Target, a virion structural protein: MTPYDAFQDWLASILGEGYQYSRGMWVDHPSLDSAFIAAIQQTGGPPTQVDIRRLRFKVILLGPKGVRKHVVDVGNSIETLAQAALGDSVPCGAASVRAIGAPIGPGYTTENRAWYSLDLEVLY

Starting nanobody, numbered sequentially along the chain: EVQLVESGGGVVQPGGSLRLSCAASGFPFRIDEMYWYRQAAGIERELIASIIFNGGTDYVDSVKGRFTISRDNSENTMYLQMNSLRAEDTGLYYCAAEVLNVDHGITLRFYWGQGTLVTVSS

A model of the two together, with the target as the first chain:
Amino acid sequence: MTPYDAFQDWLASILGEGYQYSRGMWVDHPSLDSAFIAAIQQTGGPPTQVDIRRLRFKVILLGPKGVRKHVVDVGNSIETLAQAALGDSVPCGAASVRAIGAPIGPGYTTENRAWYSLDLEVLY
Amino acid sequence: EVQLVESGGGVVQPGGSLRLSCAASGFPFRIDEMYWYRQAAGIERELIASIIFNGGTDYVDSVKGRFTISRDNSENTMYLQMNSLRAEDTGLYYCAAEVLNVDHGITLRFYWGQGTLVTVSS
């Protein structure tokens, strides 16, 4: 199991059912109009060979198109994630997880999906 | 054209201070996160500090309490205040930026500056 897989499993355990997960770049299309999306992007620039295993992930949660109500659902989800990052649960094999800053949002894509994001650091 | 331009590097005695700047221009979207990296001779670049758009910061342990990252979103400029400098802080200091593009999806693009040299010598 890669660190990325462990992080996604941890994230799924917090958010529950209902999100479709995407790794890396995500391109929208009409078949996803009703989907909630959890995009997980590794951040912090190219990996270094420094002896500290610090992984940084940006989690971006997006709601379906065109429904104002879903901005609230996505906002609640990102806040749940932020609270989980303060707790004792960590991705498999990790020593710790923490949020870097507060959640960012709401924002809207050009496809009019509401989104929030949270940056997290995972020490392995 | 997208550019990150560092300035403020120089030669300083141990215990001294320097303030680095990184001016960003030409970016089509808001810069979501900015970083300072450093590279000593013969070593890979090391992330030392980061700052997200809403002001959240992070530091590696070796610089905590001595270095302060800040940003001015109205001028698209990031700063690194370096105090209590040590010989081990010598190296090239790079600015980097990540831009979250929300046009037709979600993408994250990473950009480097050219580097500014900091030398700490007695």
């Amino acid at each position: 199991m890669t660190p990325y897989d462990a992080f996604q499993d941890w994230l799924a355990s917090i958010l529950g059912e209902g999100y479709q997960y995407s790794r890396g770049m995500w391109v929208d299309h009409p078949s996803l109009d009703s989907a909630f999306i959890a995009a997980i992007q590794q951040t912090g620039g190219p990996p270094t060979q420094v002896d500290i295993r610090r992984l940084r992930f940006k989690v971006i949660l997006l709601g379906p198109k065109g429904v104002r109500k879903h901005v609230v659902d996505v906002g609640n989800s990102i806040e749940t994630l932020a609270q989980a990052a303060l707790g004792d649960s960590v991705p498999c094999g990790a020593a710790s997880v923490r949020a870097i800053g507060a959640p960012i949002g709401p924002g809207y894509t050009t496809e009019n999906r509401a989104w929030y994001s949270l940056d997290l650091e995972v020490l392995y | 054209e997208v550019q990150l331009v560092e300035s403020g590097g120089g030669v300083v005695q141990p215990g001294g201070s320097l303030r680095l700047s990184c001016a960003a221009s030409g970016f089509p979207f808001r810069i979501d996160e900015m970083y300072w990296y450093r590279q000593a001779a013969g070593i890979e670049r090391e992330l030392i500090a980061s700052i997200i758009f809403n002001g959240g910061t992070d530091y590696v342990d070796s610089v905590k309490g001595r270095f302060t990252i800040s940003r001015d979103n109205s001028e698209n400029t990031m700063y690194l205040q370096m105090n209590s400098l040590r010989a081990e802080d010598t190296g090239l200091y790079y600015c980097a930026a990540e831009v979250l593009n929300v046009d037709h999806g979600i993408t994250l693009r990473f950009y480097w500056g050219q580097g500014t040299l900091v030398t700490v010598s007695s």

All structures here, and all verdicts on whether a mutation strengthens, weakens or preserves binding, are computed rather than measured.

## Trial 1: D32N, N54Y, I106L

Q: The starting nanobody is the first template. Its D32 forms a salt bridge with target K58, and its N54 hydrogen-bonds to the backbone of target A102. Its I106 pairs backbones with target W26 and packs against W26, I60 and L62. Are D32N, N54Y and I106L together expected to increase affinity?

A: No; a large decrease is expected, and no reliable binding pose emerges. Losing the salt bridge may contribute, but the three effects cannot be separated.

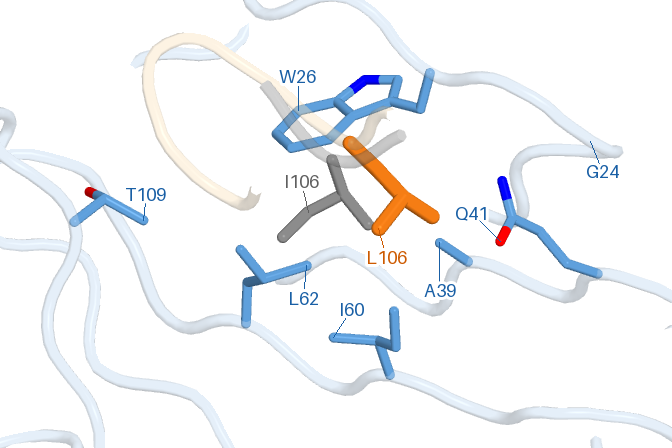
I106L beside target W26, I60 and L62, with the old side chain gray, the new one orange and target residues blue. These views use one predicted model apiece and draw its polar contacts as dashes; the text counts only contacts that most of the models share.

## Trial 2: S50G, V102G, I106L

Q: Binder S50 hydrogen-bonds to target R56, binder V102 rests on target T109 and W115, and binder I106 sits against target W26, I60 and L62. How do S50G, V102G and I106L affect the thermodynamic favourability of binding?

A: It is predicted to fall sharply, and the binder cannot be placed with confidence. The glycines remove contacting side chains and may loosen the binder's backbone. I106L appears in both trials so far, but neither isolates it.

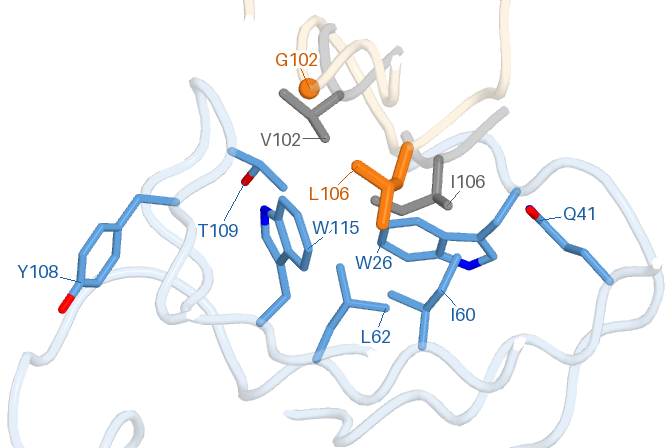
I106L and V102G, with target W26, I60, L62, T109 and W115.

## Trial 3: R30I, G56Q, V102L

Q: Binder R30 grazes target I104 and W115, binder G56 grazes target G101, and binder V102 packs against target T109 and W115. With R30I, G56Q and V102L, is binding tightened or loosened?

A: Loosened, by the look of the prediction. L102 keeps valine's partners, I30 meets target W115, and Q56 brushes target I100. The pose shifts and gains contacts elsewhere, so the contacts alone do not explain the decline.

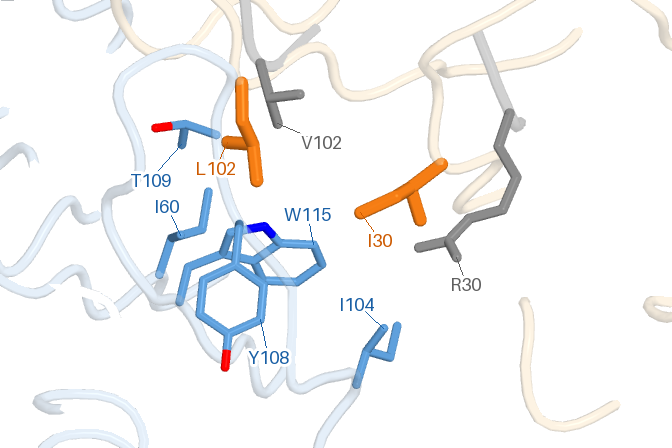
V102L and R30I, with target I104, T109 and W115.

## Trial 4: I106V

Q: I106, in the binder's CDR3 loop, lies against the hydrophobic target residues W26, I60 and L62. Should I106V be considered a downgrade from the template?

A: No, it is predicted to be essentially a lateral move, and the template keeps isoleucine. Valine retains the backbone hydrogen bond with target W26 and packs against target W26, A39 and Q41. A slightly smaller branched hydrophobe apparently serves about as well.

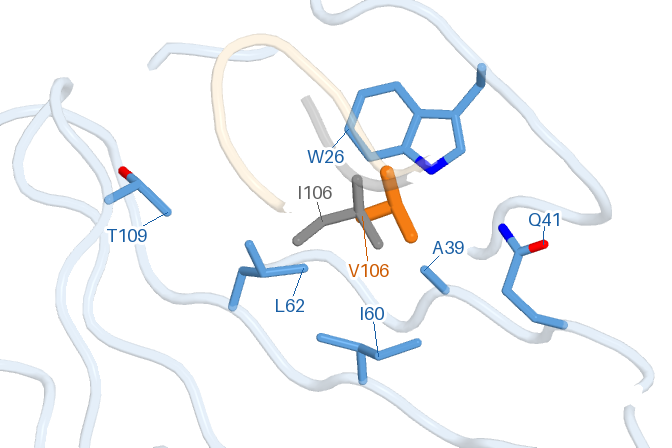
I106V among target W26, A39, Q41, I60 and L62.

## Trial 5: D58F

Q: D58, in the binder's CDR2, forms salt bridges with target R54 and R98 but lies near the like charge of target E121. Does D58F improve binding, or is it a liability?

A: Neither; it is modelled as neutral and is not kept. The ring lies against target R54, and binder E98 gains a salt bridge with target K58. New contacts and relief from repulsion may offset the lost charge pairs.

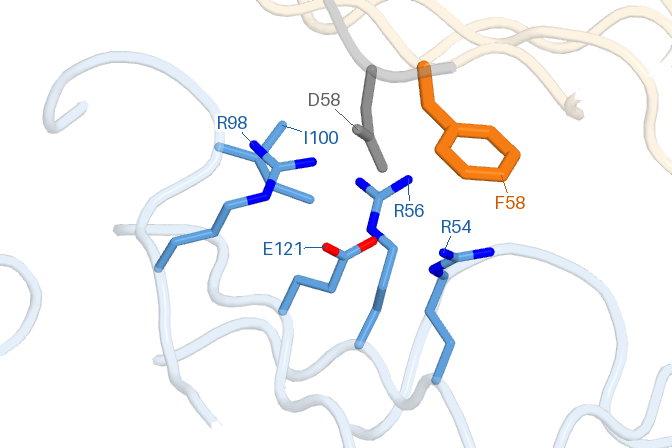
D58F, with target R54, R98 and E121.

## Trial 6: D103L, H104D, I106E

Q: In CDR3, D103 hydrogen-bonds to target T110, H104 bonds with target D28 and E111, and I106 occupies the hydrophobic patch around target W26. Are D103L, H104D and I106E expected to increase affinity?

A: No; a large decrease is expected, with no dependable pose. Plausibly, glutamate is costly to bury in that patch and the new aspartate is repelled by the target's nearby acids, though no single mutation can be blamed.

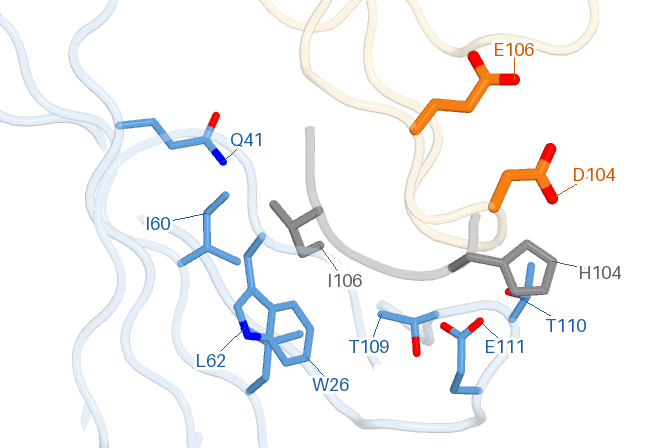
I106E and H104D laid onto the template's pose, with target W26, I60, L62 and E111.

## Trial 7: D103T

Q: Binder D103 packs against target T110 and hydrogen-bonds to it through its side chain, close to the like charge of target E111. How does D103T affect the thermodynamic favourability of binding?

A: It is predicted to go down. Threonine still touches target T110, but the hydrogen bond now comes from the binder's backbone. Aspartate's side-chain bonding may be worth more than the nearby repulsion costs.

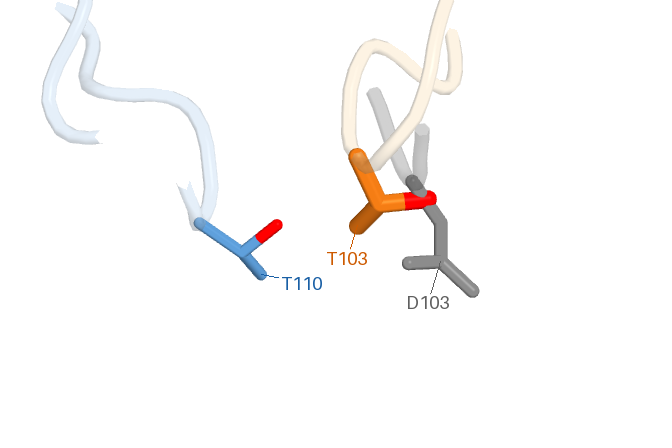
D103T beside target T110.

## Trial 8: D58Y

Q: The template still has D58, paired with target R54 and R98. With D58Y, is binding tightened or loosened?

A: Seemingly neither, as computed, so the template stands. Tyrosine gives up both salt bridges and only skims target R56. Together with D58F, this suggests that these charge pairs bring little net benefit, as is common when water competes for charged groups.

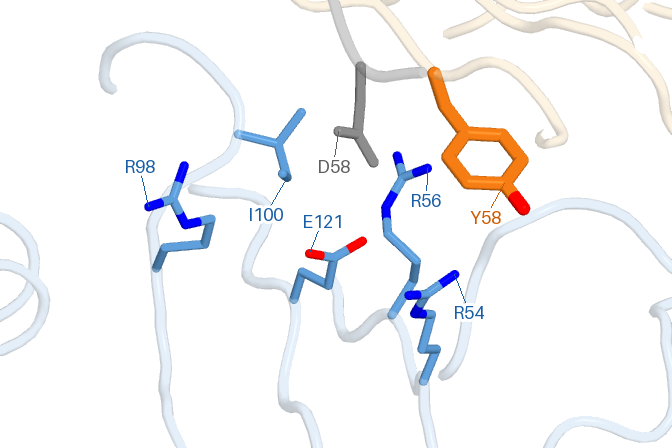
D58Y, with target R54, R56 and R98.

## Trial 9: G105W

Q: G105, in the binder's CDR3, makes only glancing contact with target W26, V27, D28 and E111. Should G105W be considered a downgrade from the template?

A: Yes, a predicted downgrade. Tryptophan does pack against target M25 and V27, but its neighbours adjust: binder L100 trades target I60 for K58, and binder H104 loses its backbone hydrogen bond to target E111. Accommodating so large a ring may cost more than its packing returns.

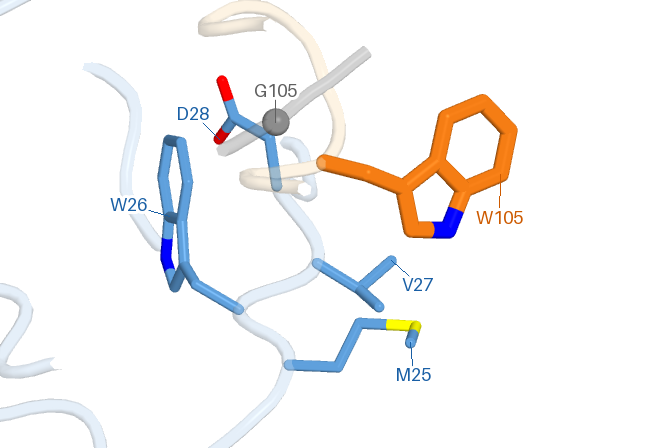
G105W alongside target M25, W26, V27 and D28.

## Trial 10: E33Q, E98T, T107H

Q: Binder E33 forms a salt bridge with target R56, while binder E98 and T107 rest on target T43 and M25, respectively. Does combining E33Q, E98T and T107H improve binding, or is it a liability?

A: It is a severe predicted liability, leaving no trustworthy pose. Removing two acids near target R56 and K58 could weaken electrostatic attraction, although the bulkier histidine could also be responsible.

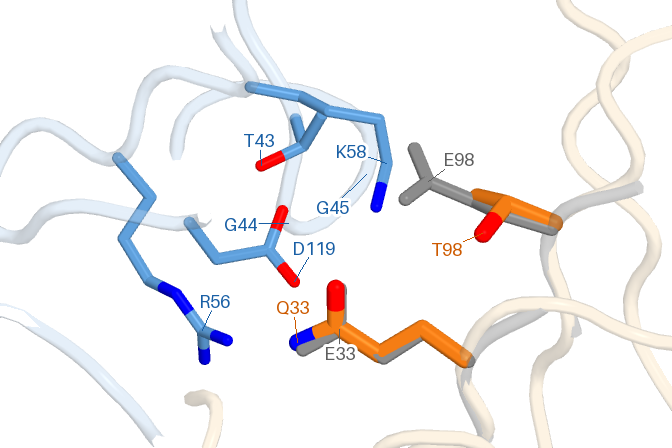
E33Q and E98T laid onto the template's pose, with target T43, R56 and K58.

## Trial 11: G56V

Q: G56, in the binder's CDR2, has no side chain and only brushes target G101. Is G56V expected to increase the binder's affinity for the target?

A: Yes, an increase is expected, and G56V joins the template. Valine packs against target I100, a hydrophobic pairing that probably helps. Part of the gain may be indirect: binder R30 now engages target W115 and S117, and binder Y35 bonds to the backbone of target G45, although binder D103 loses its hydrogen bond to target T110.

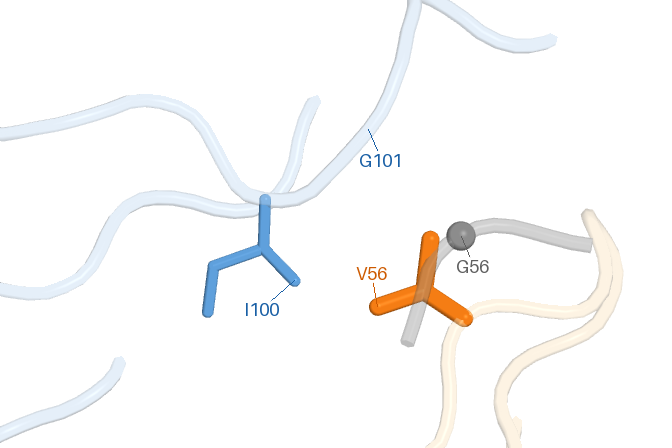
G56V, with target I100 and G101.

## Trial 12: P28T, N54G, G105L

Q: In the new template, P28 has no steady target contact, N54 lightly touches target I100, G101, A102 and I104, and binder G105 skims target W26, V27 and D28. How do P28T, N54G and G105L affect the thermodynamic favourability of binding?

A: It is predicted to rise greatly, and all three enter the template. L105 packs against target V27, while T28 still lacks a steady partner and G54 grazes target I104. Nearby, binder L100, V102 and D103 settle against target K58, I60 and T109, respectively. Leucine may cover V27 with less strain than tryptophan, but both variants show similar rearrangements, and the other two mutations may share the credit.

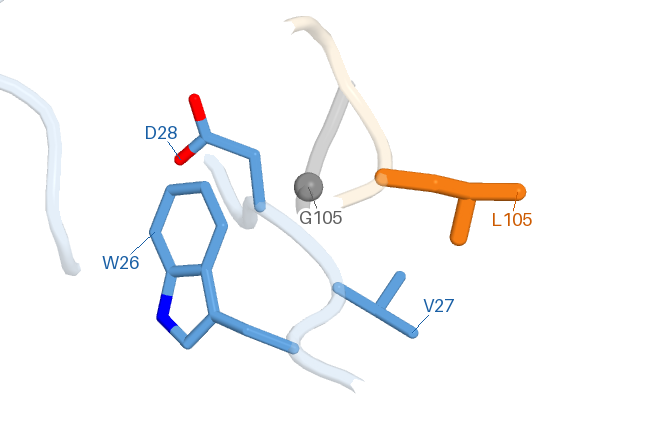
G105L alongside target W26, V27 and D28.

## Trial 13: I106P

Q: Binder I106 now packs against target W26, A39 and L62, and still shares a backbone hydrogen bond with W26. With I106P, is binding tightened or loosened?

A: Greatly loosened, according to the prediction, and no credible pose remains. Proline lacks a backbone NH and restricts the chain's shape, so it probably disrupts the pairing with target W26 that valine preserves.

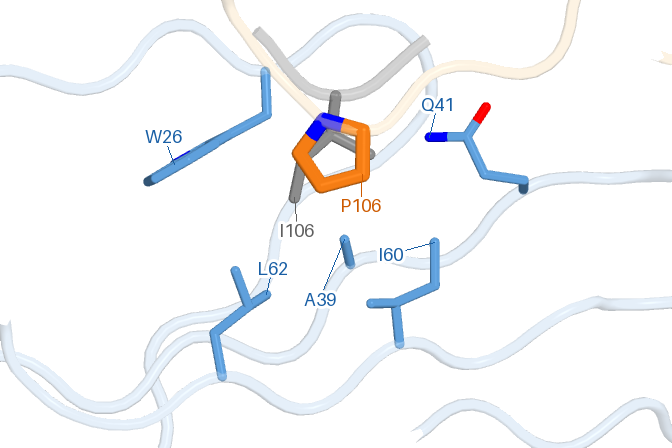
I106P laid onto the template's pose, with target W26, A39 and L62.

## Trial 14: Y35N, L105F, L108R

Q: Binder Y35 lies against target G44 and G45 and hydrogen-bonds to their backbone. Binder L105 covers target V27, and binder L108 rests on target Q41 and T43. Is the variant with Y35N, L105F and L108R a downgrade from the template?

A: Yes, a steep predicted downgrade, with the binder's placement uncertain. Asparagine may be too short to reach the glycines, phenylalanine too bulky, or arginine costly to bury. This trial cannot distinguish among these explanations.

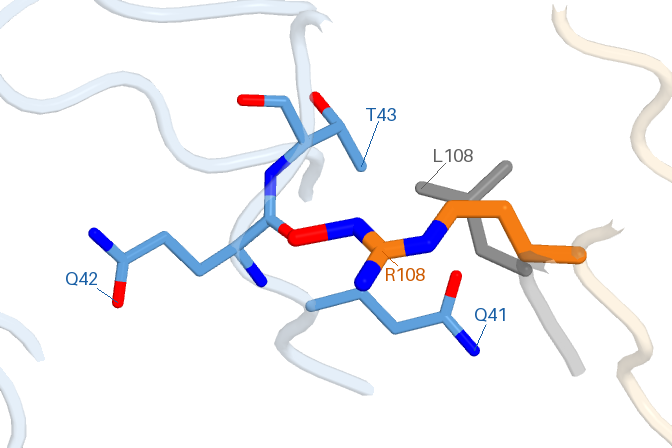
L108R, with target Q41, Q42 and T43.

## Trial 15: V56G

Q: In the current template, V56 only lightly touches target I100 and G101. Does the reversion V56G improve binding, or is it a liability?

A: It is modelled as a major liability. Glycine makes no steady contact, binder Y35 and E98 lose their hydrogen bonds to the backbone of target G44, and E98 no longer rests on target T43. Valine may therefore steady CDR2 or the overall pose, mattering more than its own contacts suggest.

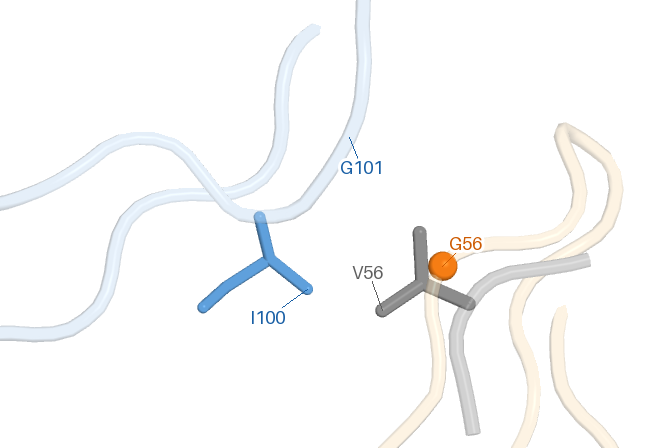
V56G, with target I100 and G101.

## Trial 16: D103L

Q: Binder D103 now packs against target T109 and T110, hydrogen-bonding to both the backbone and the side chain of T110. Is D103L expected to increase affinity?

A: No; a decrease is expected. Leucine is left with only a backbone-to-backbone hydrogen bond to target T110. As with D103T, the likely cost is the loss of aspartate's side-chain bonding.

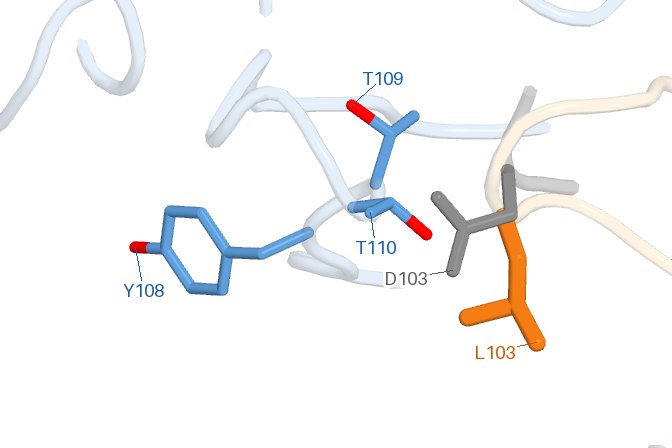
D103L, with target Y108, T109 and T110.

## Trial 17: F29Y, E98D, L108E

Q: Binder F29 has no steady target contact. Binder E98 rests on target T43 and bonds to the backbone of target G44 and G45, while binder L108 lies against target Q41 and T43. How do F29Y, E98D and L108E affect the thermodynamic favourability of binding?

A: It is predicted to drop steeply, with no reliable pose. Aspartate may fall short of the glycine loop, and L108E puts a charge where a hydrophobe packs, but neither effect is isolated.

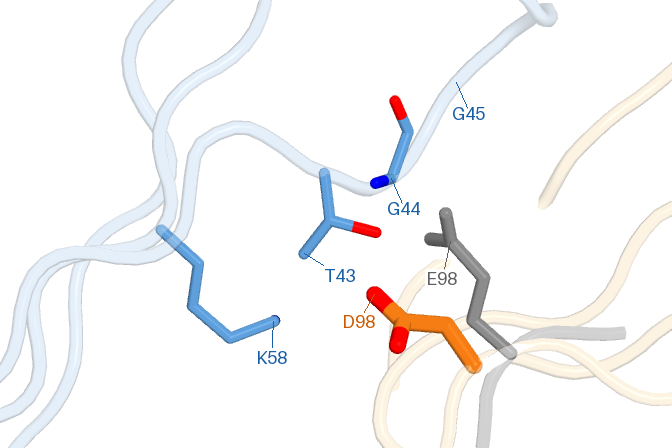
E98D, with target T43, G44, G45 and K58.

## What the target wants

The best design carries P28T, N54G, G56V and G105L, and is predicted to bind far better than the start, with a confidently modelled interface: EVQLVESGGGVVQPGGSLRLSCAASGFTFRIDEMYWYRQAAGIERELIASIIFGGVTDYVDSVKGRFTISRDNSENTMYLQMNSLRAEDTGLYYCAAEVLNVDHLITLRFYWGQGTLVTVSS

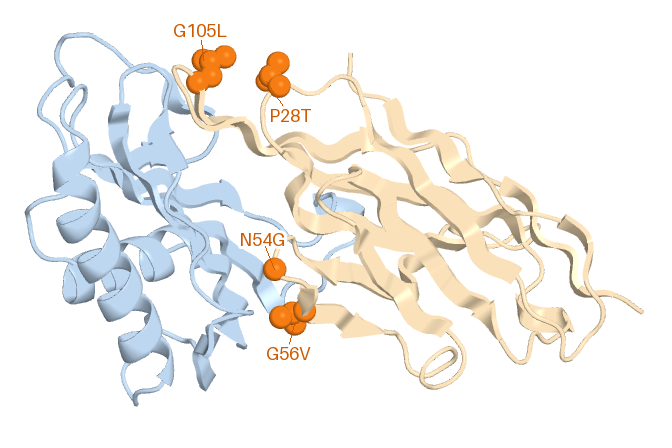
The whole final complex, with the target pale blue, the binder pale orange and the side chains that differ from the start as orange spheres.

The predictions favour an interface carried largely by CDR3. Binder H104 and I106 pair backbones with target D28 and W26, and position 106 suits isoleucine or valine. Binder L100 and V102 cover target K58, I60 and W115, while binder L108 and F110 lie along target Q41 to P46. Aspartate is preferred at binder 103, facing target T110. Leucine at 105, against target V27, is favoured in company with T28 and G54.

Outside CDR3, the clearest preference is for valine over glycine at binder 56, near target I100, whereas position 58 accepts aspartate, phenylalanine or tyrosine. The favoured design also keeps Y35 and E98 bonded to the target's G44 and G45, and binder D32 and E33 paired with target K58 and R56, although these four binder residues are only changed in combinations.

The predictions disfavour proline at binder 106, tryptophan at 105, and threonine or leucine at 103. Less specifically, they disfavour combinations that remove those salt-bridging acids or put a charge at the hydrophobic positions 106 and 108.